Student: The target is a RelE/StbE replicon stabilization toxin from Methanosarcina, and the binder is a 94-residue minibinder.

Target sequence: MFEVFFDIPAQDFMMKADENTHSRIREILKELASDPVPLGAKRIIESQEKLFRFRSRHLRLLYRVDYEKLAIVVITIEPLSRMSR

Starting binder sequence: SEEEEDEEITRFINNLDDRRAQRELRVLYIQYFLGEDAGEKARALRRIAEVANRLANRGQRRRLKRIVRQLAERLRRNSGDDEDYDDIEEELDQ

Co-folded model of the target and the binder:
């Protein structure tokens, strides 16, 4: 399984989030740790790094995958806009 | 309230002048949040206690140890499980 790490912007989000949001993130990370590119994850083509966007549980994650080290680095976590679909 | 306590803890960590400890503590506090059960959360708290023992500033060391005790007590109340917290208490008593 992949080990999950957080870059600074994601850490900032985690430190401010409430318990319900932490629970949602935990579930997303369990999914990503077993399958880092699940159905619905989108590769960001403009990047030389293996960057992916994944929307789940009313959150949007930007992360990169390192298959050599079996690591996922979550770069940002954002709530989905209630005004936008 | 727990929300006010959490805001105070976040401010304490983010204002530490020991930047290496601050970086470690941010990661460990997040691991505490993400722990699935009392055991995982307790292990994160023990690691935070280890960082506290390495802080050179006595006031900050004492305050971080108090924070660990607060979080361990909260965890004990909320879990209802008979999780063993002896490792945390042993580290705090160093």
């Amino acid at each position: 399984m992949f080990e999950v790490f957080f870059d600074i912007p994601a850490q900032d989000f985690m430190m401010k989030a409430d318990e319900n949001t932490h629970s949602r993130i935990r579930e997303i990370l369990k999914e990503l740790a077993s399958d880092p590119v699940p159905l619905g994850a989108k590769r960001i083509i403009e990047s030389q790094e293996k960057l992916f966007r994944f929307r789940s549980r009313h959150l949007r994650l930007l992360y990169r995958v390192d298959y050599e080290k079996l690591a996922i680095v979550v770069i940002t976590i954002e709530p989905l806009s209630r005004m936008s679909r | 309230s727990e929300e006010e306590e959490d805001e105070e803890i976040t401010r304490f960590i983010n204002n530490l002048d020991d930047r290496r400890a601050q970086r470690e503590l941010r990661v460990l506090y997040i691991q505490y949040f993400l722990g699935e059960d009392a055991g995982e959360k307790a292990r994160a708290l023990r690691r935070i206690a280890e960082v506290a023992n390495r802080l050179a500033n006595r006031g900050q060391r004492r305050r971080l140890k108090r924070i660990v005790r607060q979080l361990a007590e909260r965890l004990r109340r909320n879990s209802g499980d008979d999780e063993d917290y002896d490792d945390i208490e042993e580290e705090l008593d160093q």

Where do they meet?

Tutor: At a mostly helical site, where the target's hydrophobic Phe6, Met14, Met15 and Ile25 lie among polar residues such as Gln11, Asp12, Glu19, His22, Arg26 and Lys30. Both chains have an Arg26, so watch whose it is. All structures and binding outcomes here are computed predictions, not measurements.

Student: With the starting binder as parent, is phenylalanine 33 to leucine an improvement or a regression?

Tutor: A large predicted improvement, and this variant becomes the parent. Both residues, in the binder's second helix, rest against target His22. A backbone hydrogen bond to target Arg26 drops out, while binder Arg26 gains packing against target Gln11. The smaller leucine may let the helix settle more comfortably.

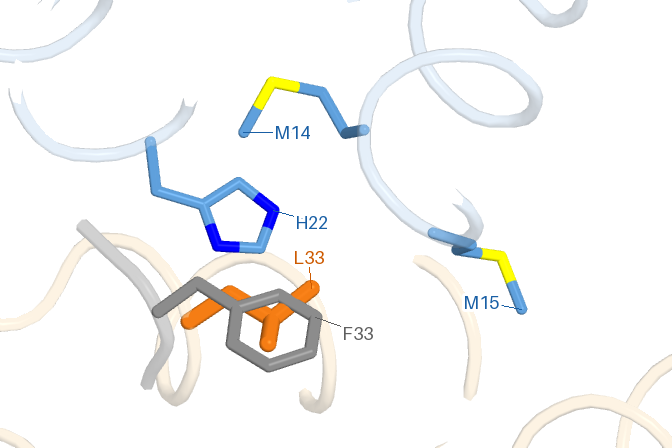
Phenylalanine 33 to leucine, with the old side chain gray, the new one orange, and target Met14, Met15 and His22 blue. Here and below, any dashes link polar atoms that lie close in one sampled model; the description keeps to bonds found in a majority of the models.

Student: Should leucine 33 to methionine go into affinity maturation?

Tutor: No; it is predicted to undermine binding badly. Methionine still meets target His22 and restores that backbone hydrogen bond, but binder Arg26 loses its packing against target Gln11. Leucine's compact, branched shape may fit better than a flexible chain.

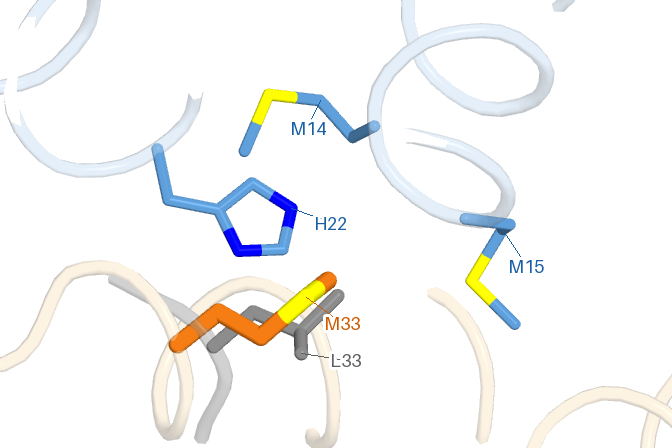
Leucine 33 to methionine, beside target Met14, Met15 and His22.

Student: Is arginine 26 to valine, with leucine 33 to tryptophan, expected to increase affinity?

Tutor: No; a large decrease is expected, and the binder cannot be placed reliably. In the parent, Arg26 in the second helix hydrogen-bonds to target Gln11, forms a salt bridge with Asp12 and lies against Met15. Valine cannot make those polar contacts and tryptophan may be too bulky, but their effects cannot be separated.

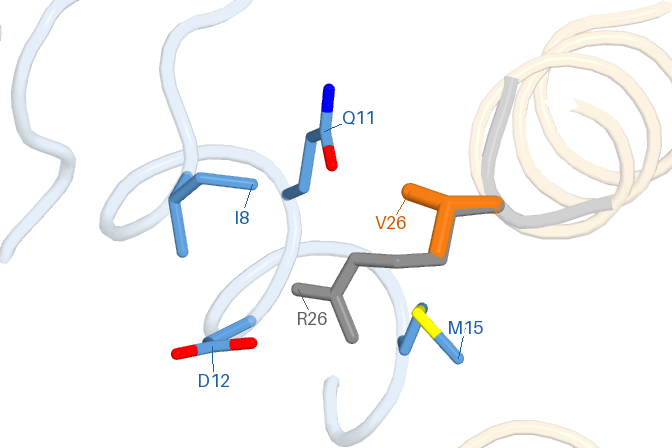
Arginine 26 to valine, laid onto the parent's pose near target Ile8, Gln11, Asp12 and Met15.

Student: Tell me if arginine 26 to lysine compromises binding.

Tutor: Yes, predicted binding suffers greatly. Lysine keeps the salt bridge to target Asp12 but loses the contacts with Gln11 and Met15. Charge alone seems insufficient: arginine's flat guanidinium group can offer several hydrogen bonds and a packing surface together.

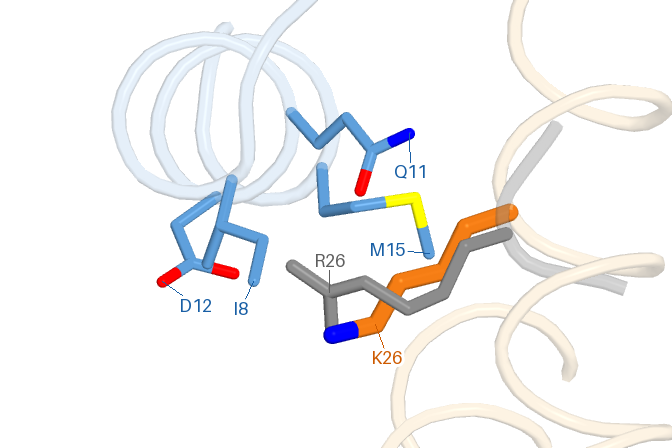
Arginine 26 to lysine, facing target Ile8, Gln11, Asp12 and Met15.

Student: Is threonine 10 to valine a step forward or back?

Tutor: Neither; it is predicted to perform on par, and the parent stays. Both similarly shaped side chains reach target Met15 from the first helix, so the hydroxyl looks dispensable. Binder Arg26 loses its packing against target Gln11 here too, which suggests that this loss alone does not explain the methionine variant.

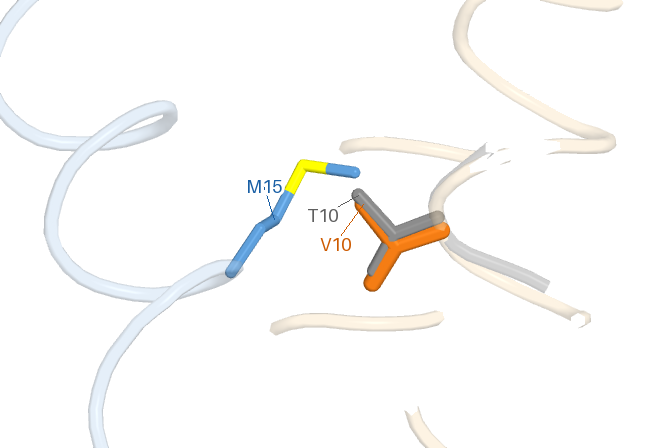
Threonine 10 to valine, next to target Met15.

Student: Does asparagine 78 to arginine belong in affinity maturation?

Tutor: Yes; it boosts predicted binding and joins Leu33 in the parent. The asparagine, in the fourth helix, has no stable partner on the target. Arginine is longer and positively charged, and its new salt bridge to target Glu19 plausibly explains the gain.

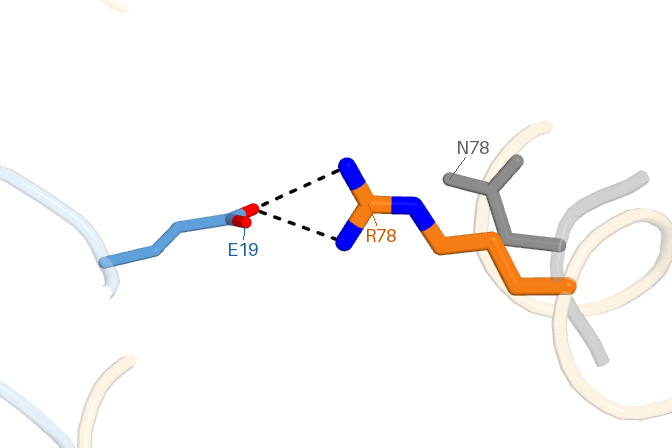
Asparagine 78 to arginine, with target Glu19.

Student: Should we expect higher affinity from glutamate 36 to glycine?

Tutor: No; little change is expected, so the parent keeps Glu36. This loop residue lies against target Arg26 and forms a salt bridge with Lys30, but also sits near the target's negative Glu27. Glycine only grazes target Arg26, and binder Lys41 is no longer close to that positive residue. Lost attraction and relieved repulsion may cancel.

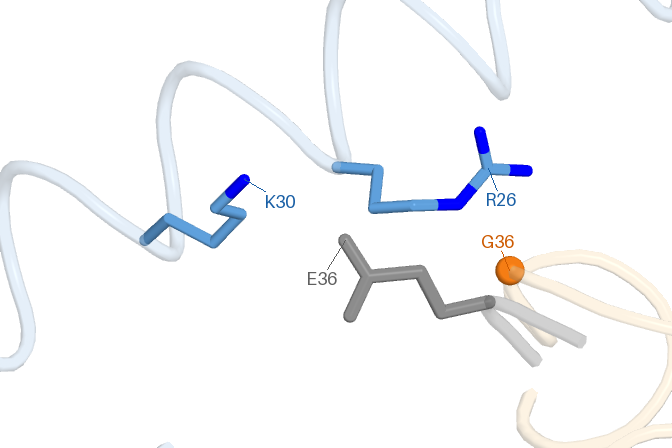
Glutamate 36 to glycine, near target Arg26 and Lys30.

Student: Does arginine 26 to proline, with leucine 33 to valine, compromise binding?

Tutor: Yes, severely, in the prediction. Valine keeps leucine's contacts, but proline loses the polar bonds to target Gln11 and Asp12, and binder Thr10 and Ile13 come away from target Met15. Proline also tends to disrupt helices, making it the likelier culprit, though valine may contribute.

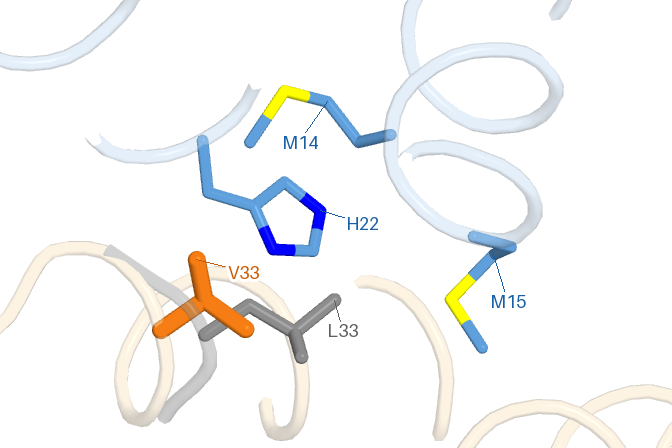
Leucine 33 to valine, beside target Met14, Met15 and His22.

Student: Is leucine 33 to aspartate an improvement or a regression?

Tutor: A large predicted regression, with no dependable arrangement of the complex. The parent's leucine lies against target His22, and its backbone is again bonded to target Arg26. A short, charged side chain probably covers this surface poorly and is costly to shield from water.

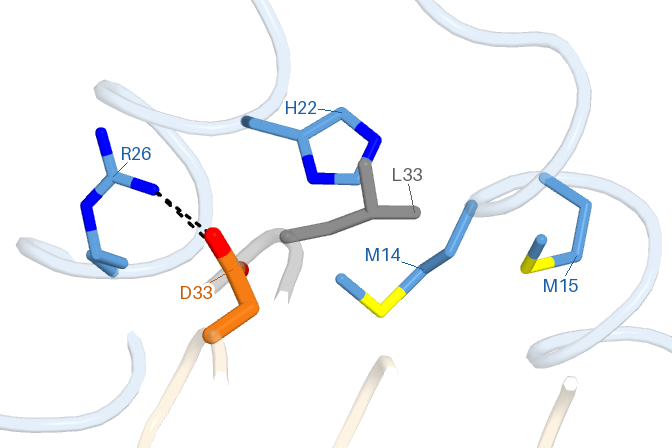
Leucine 33 to aspartate, with target Met14, Met15, His22 and Arg26.

Student: Should leucine 33 to arginine and leucine 34 to methionine go forward together?

Tutor: No; modelled binding is much weaker. Arg33 forms a salt bridge with target Glu19, while binder Arg78 loses its own and binder Glu36 loses its bridge to target Lys30. Next along the second helix, Leu34 touches target Phe6, Met14, His22 and Ile25; methionine gives up Phe6 and Ile25. The new bridge may merely replace an existing one while packing deteriorates.

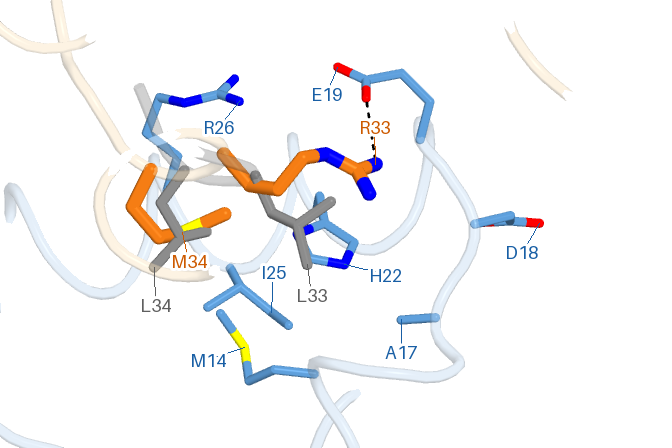
Leucine 33 to arginine and leucine 34 to methionine, among target Met14, Glu19, His22, Ile25 and Arg26.

Student: With Arg78 now in the parent, is threonine 10 to valine expected to raise affinity?

Tutor: No; essentially no change is expected, and Thr10 stays. Either residue contacts target Met15, again suggesting that a small branched side chain is enough.

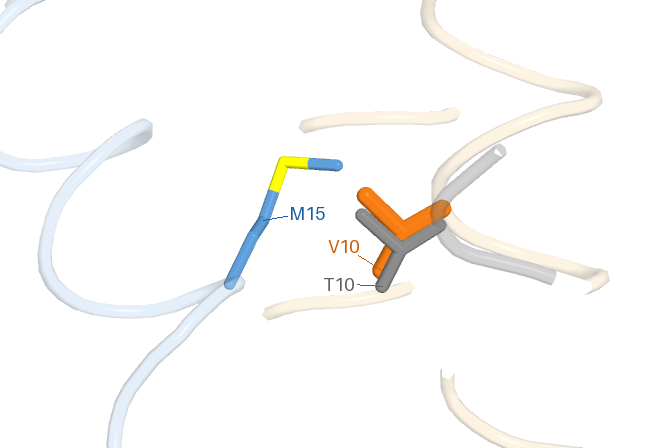
Threonine 10 to valine, alongside target Met15.

Student: Tell me whether asparagine 14 to aspartate, with leucine 33 to arginine, harms binding.

Tutor: Yes, computed binding falls sharply. Position 14, in the binder's first helix, loses its faint contact with target Met15. Arg33 again pairs with target Glu19 while binder Arg78 loses that partner. The two arginines may compete, although the aspartate could also hurt.

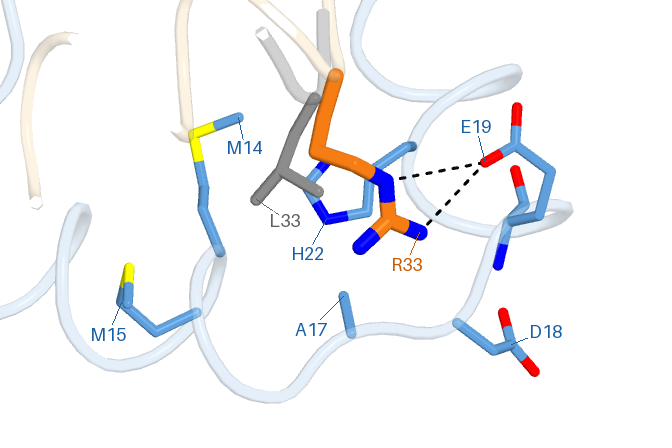
Leucine 33 to arginine, near target Met14, Met15, Glu19 and His22.

Student: Is leucine 34 to tryptophan, with arginine 78 to histidine, better or worse than the parent?

Tutor: Far worse by prediction, and how it would sit on the target is uncertain. Tryptophan may overfill the space leucine occupies by target Phe6 and Ile25, while the mostly neutral histidine is a poor partner for target Glu19. Either could be responsible.

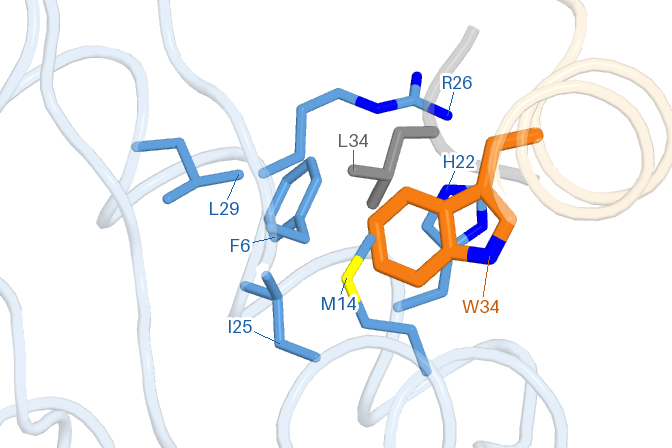
Leucine 34 to tryptophan, among target Phe6, Met14, His22, Ile25, Arg26 and Leu29.

Student: Should arginine 26 to isoleucine, with leucine 33 to arginine, enter affinity maturation?

Tutor: No; the pair is predicted to weaken binding greatly, and no trustworthy placement emerges. Isoleucine cannot reproduce the polar bonds to target Gln11 and Asp12, and arginine puts a charge where leucine meets target His22. Both may contribute.

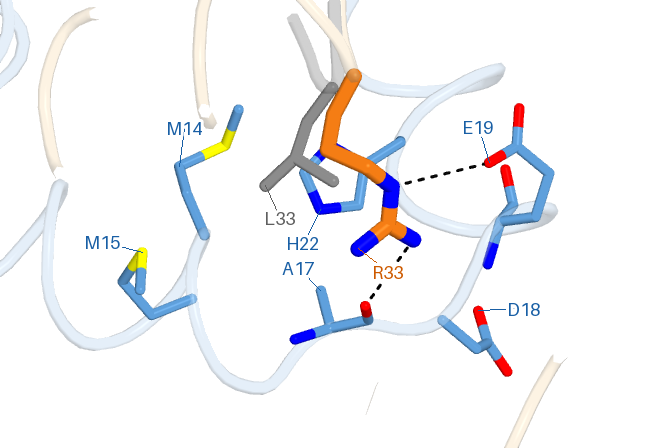
Leucine 33 to arginine, with target Met14, Met15, Glu19 and His22.

Student: Is leucine 34 to methionine, with glycine 35 to isoleucine, expected to increase affinity?

Tutor: No; about the same affinity is expected, and the parent stays. Methionine here keeps all of leucine's packing partners and touches target Arg26, though without the backbone hydrogen bond. In the adjoining loop, glycine skims that arginine, whereas isoleucine makes no lasting contact. Met34 thus seems tolerable, pointing toward Arg33 as the trouble in their earlier pairing.

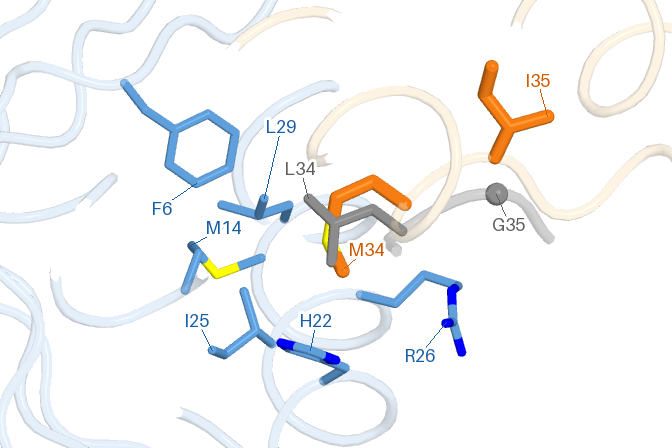
Leucine 34 to methionine and glycine 35 to isoleucine, near target Phe6, Met14, His22, Ile25 and Arg26.

Student: Does aspartate 6 to glutamine, with aspartate 17 to serine, compromise binding?

Tutor: It doesn't; it strengthens predicted binding, and both substitutions enter the parent. Neither aspartate holds a steady contact. Gln6, in the first helix, hydrogen-bonds to the backbone of target Met15 and Ala17, while Ser17, in a loop, remains unengaged. Target Met15 gains binder Ile30 as a partner and loses binder Tyr29, and binder Arg78's salt bridge disappears. Gln6 is the likelier contributor, but no variant isolates it.

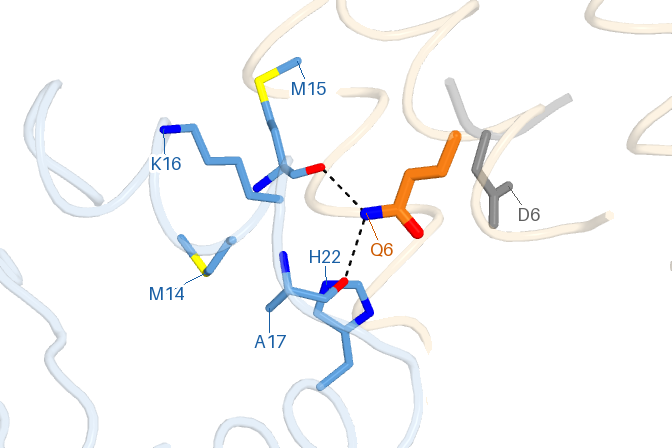
Aspartate 6 to glutamine, beside target Met14, Met15, Lys16, Ala17 and His22.

Student: Is glutamine 6 to glutamate, with threonine 10 to valine, an improvement or a regression?

Tutor: A large predicted regression. Glu6 loses the hydrogen bonds to the target backbone, and binder Leu34 loses target His22 and Ile25. Val10 still touches target Met15 and makes little difference alone in earlier parents, so suspicion falls on glutamate. It lacks the amide that can donate hydrogen bonds to backbone carbonyls.

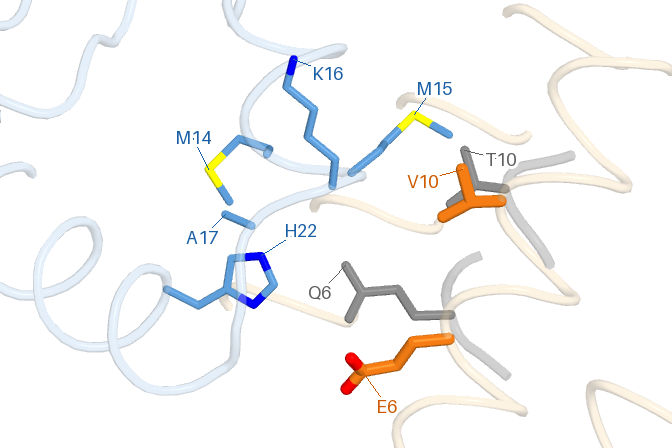
Glutamine 6 to glutamate and threonine 10 to valine, near target Met14, Met15, Lys16, Ala17 and His22.

Student: Should arginine 26 to glutamate go forward?

Tutor: No; it is expected to undermine binding severely, and the binder finds no convincing position. Where arginine engages target Gln11, Asp12 and Met15, glutamate would bring a negative charge toward Asp12, probably turning attraction into repulsion.

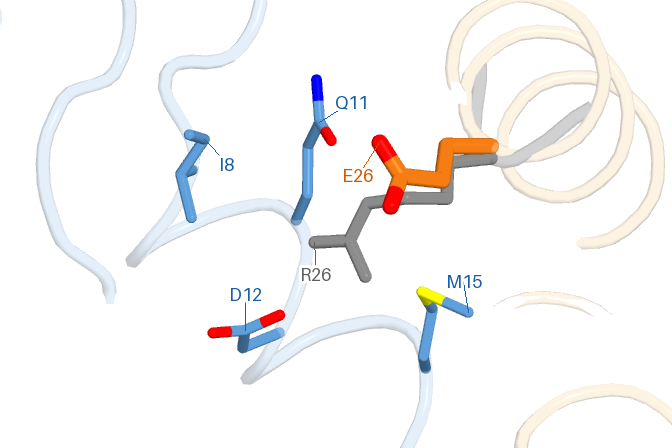
Arginine 26 to glutamate, with target Ile8, Gln11, Asp12 and Met15.

Student: Which design comes out best overall?

Tutor: The one combining phenylalanine 33 to leucine, asparagine 78 to arginine, aspartate 6 to glutamine and aspartate 17 to serine. It is predicted to bind far better than the start, with a confidently modelled interface.

Its sequence: SEEEEQEEITRFINNLSDRRAQRELRVLYIQYLLGEDAGEKARALRRIAEVANRLANRGQRRRLKRIVRQLAERLRRRSGDDEDYDDIEEELDQ

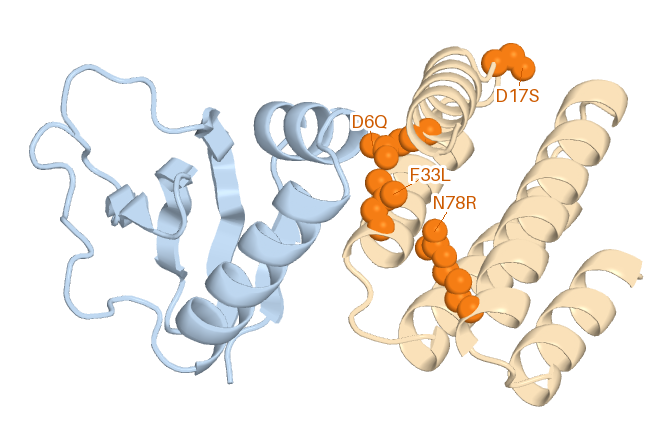
The whole final complex, with the target pale blue, the binder pale orange and side chains that differ from the start as orange spheres.

Student: So what does this target want from a binder?

Tutor: The predictions favor an interface built on the binder's second helix. They favor arginine at 26 for target Gln11, Asp12 and Met15, leucine at 33 against target His22, and leucine or perhaps methionine at 34 for target Phe6, Met14 and Ile25. Binder Ile30 shares that hydrophobic patch, though no variant tests it.

Around this core, they favor glutamine at 6 for the target backbone, seen together with Ser17, and either threonine or valine at 10. Arginine at 78 helps when introduced, although its bridge to target Glu19 is absent from the final complex. The binder's loop positions 35 and 36 seem forgiving.

They argue against replacing binder Arg26, even with lysine, and against aromatic, charged or long flexible side chains at 33. Glutamate at 6 and tryptophan at 34 also look best avoided, though each appears only alongside another substitution.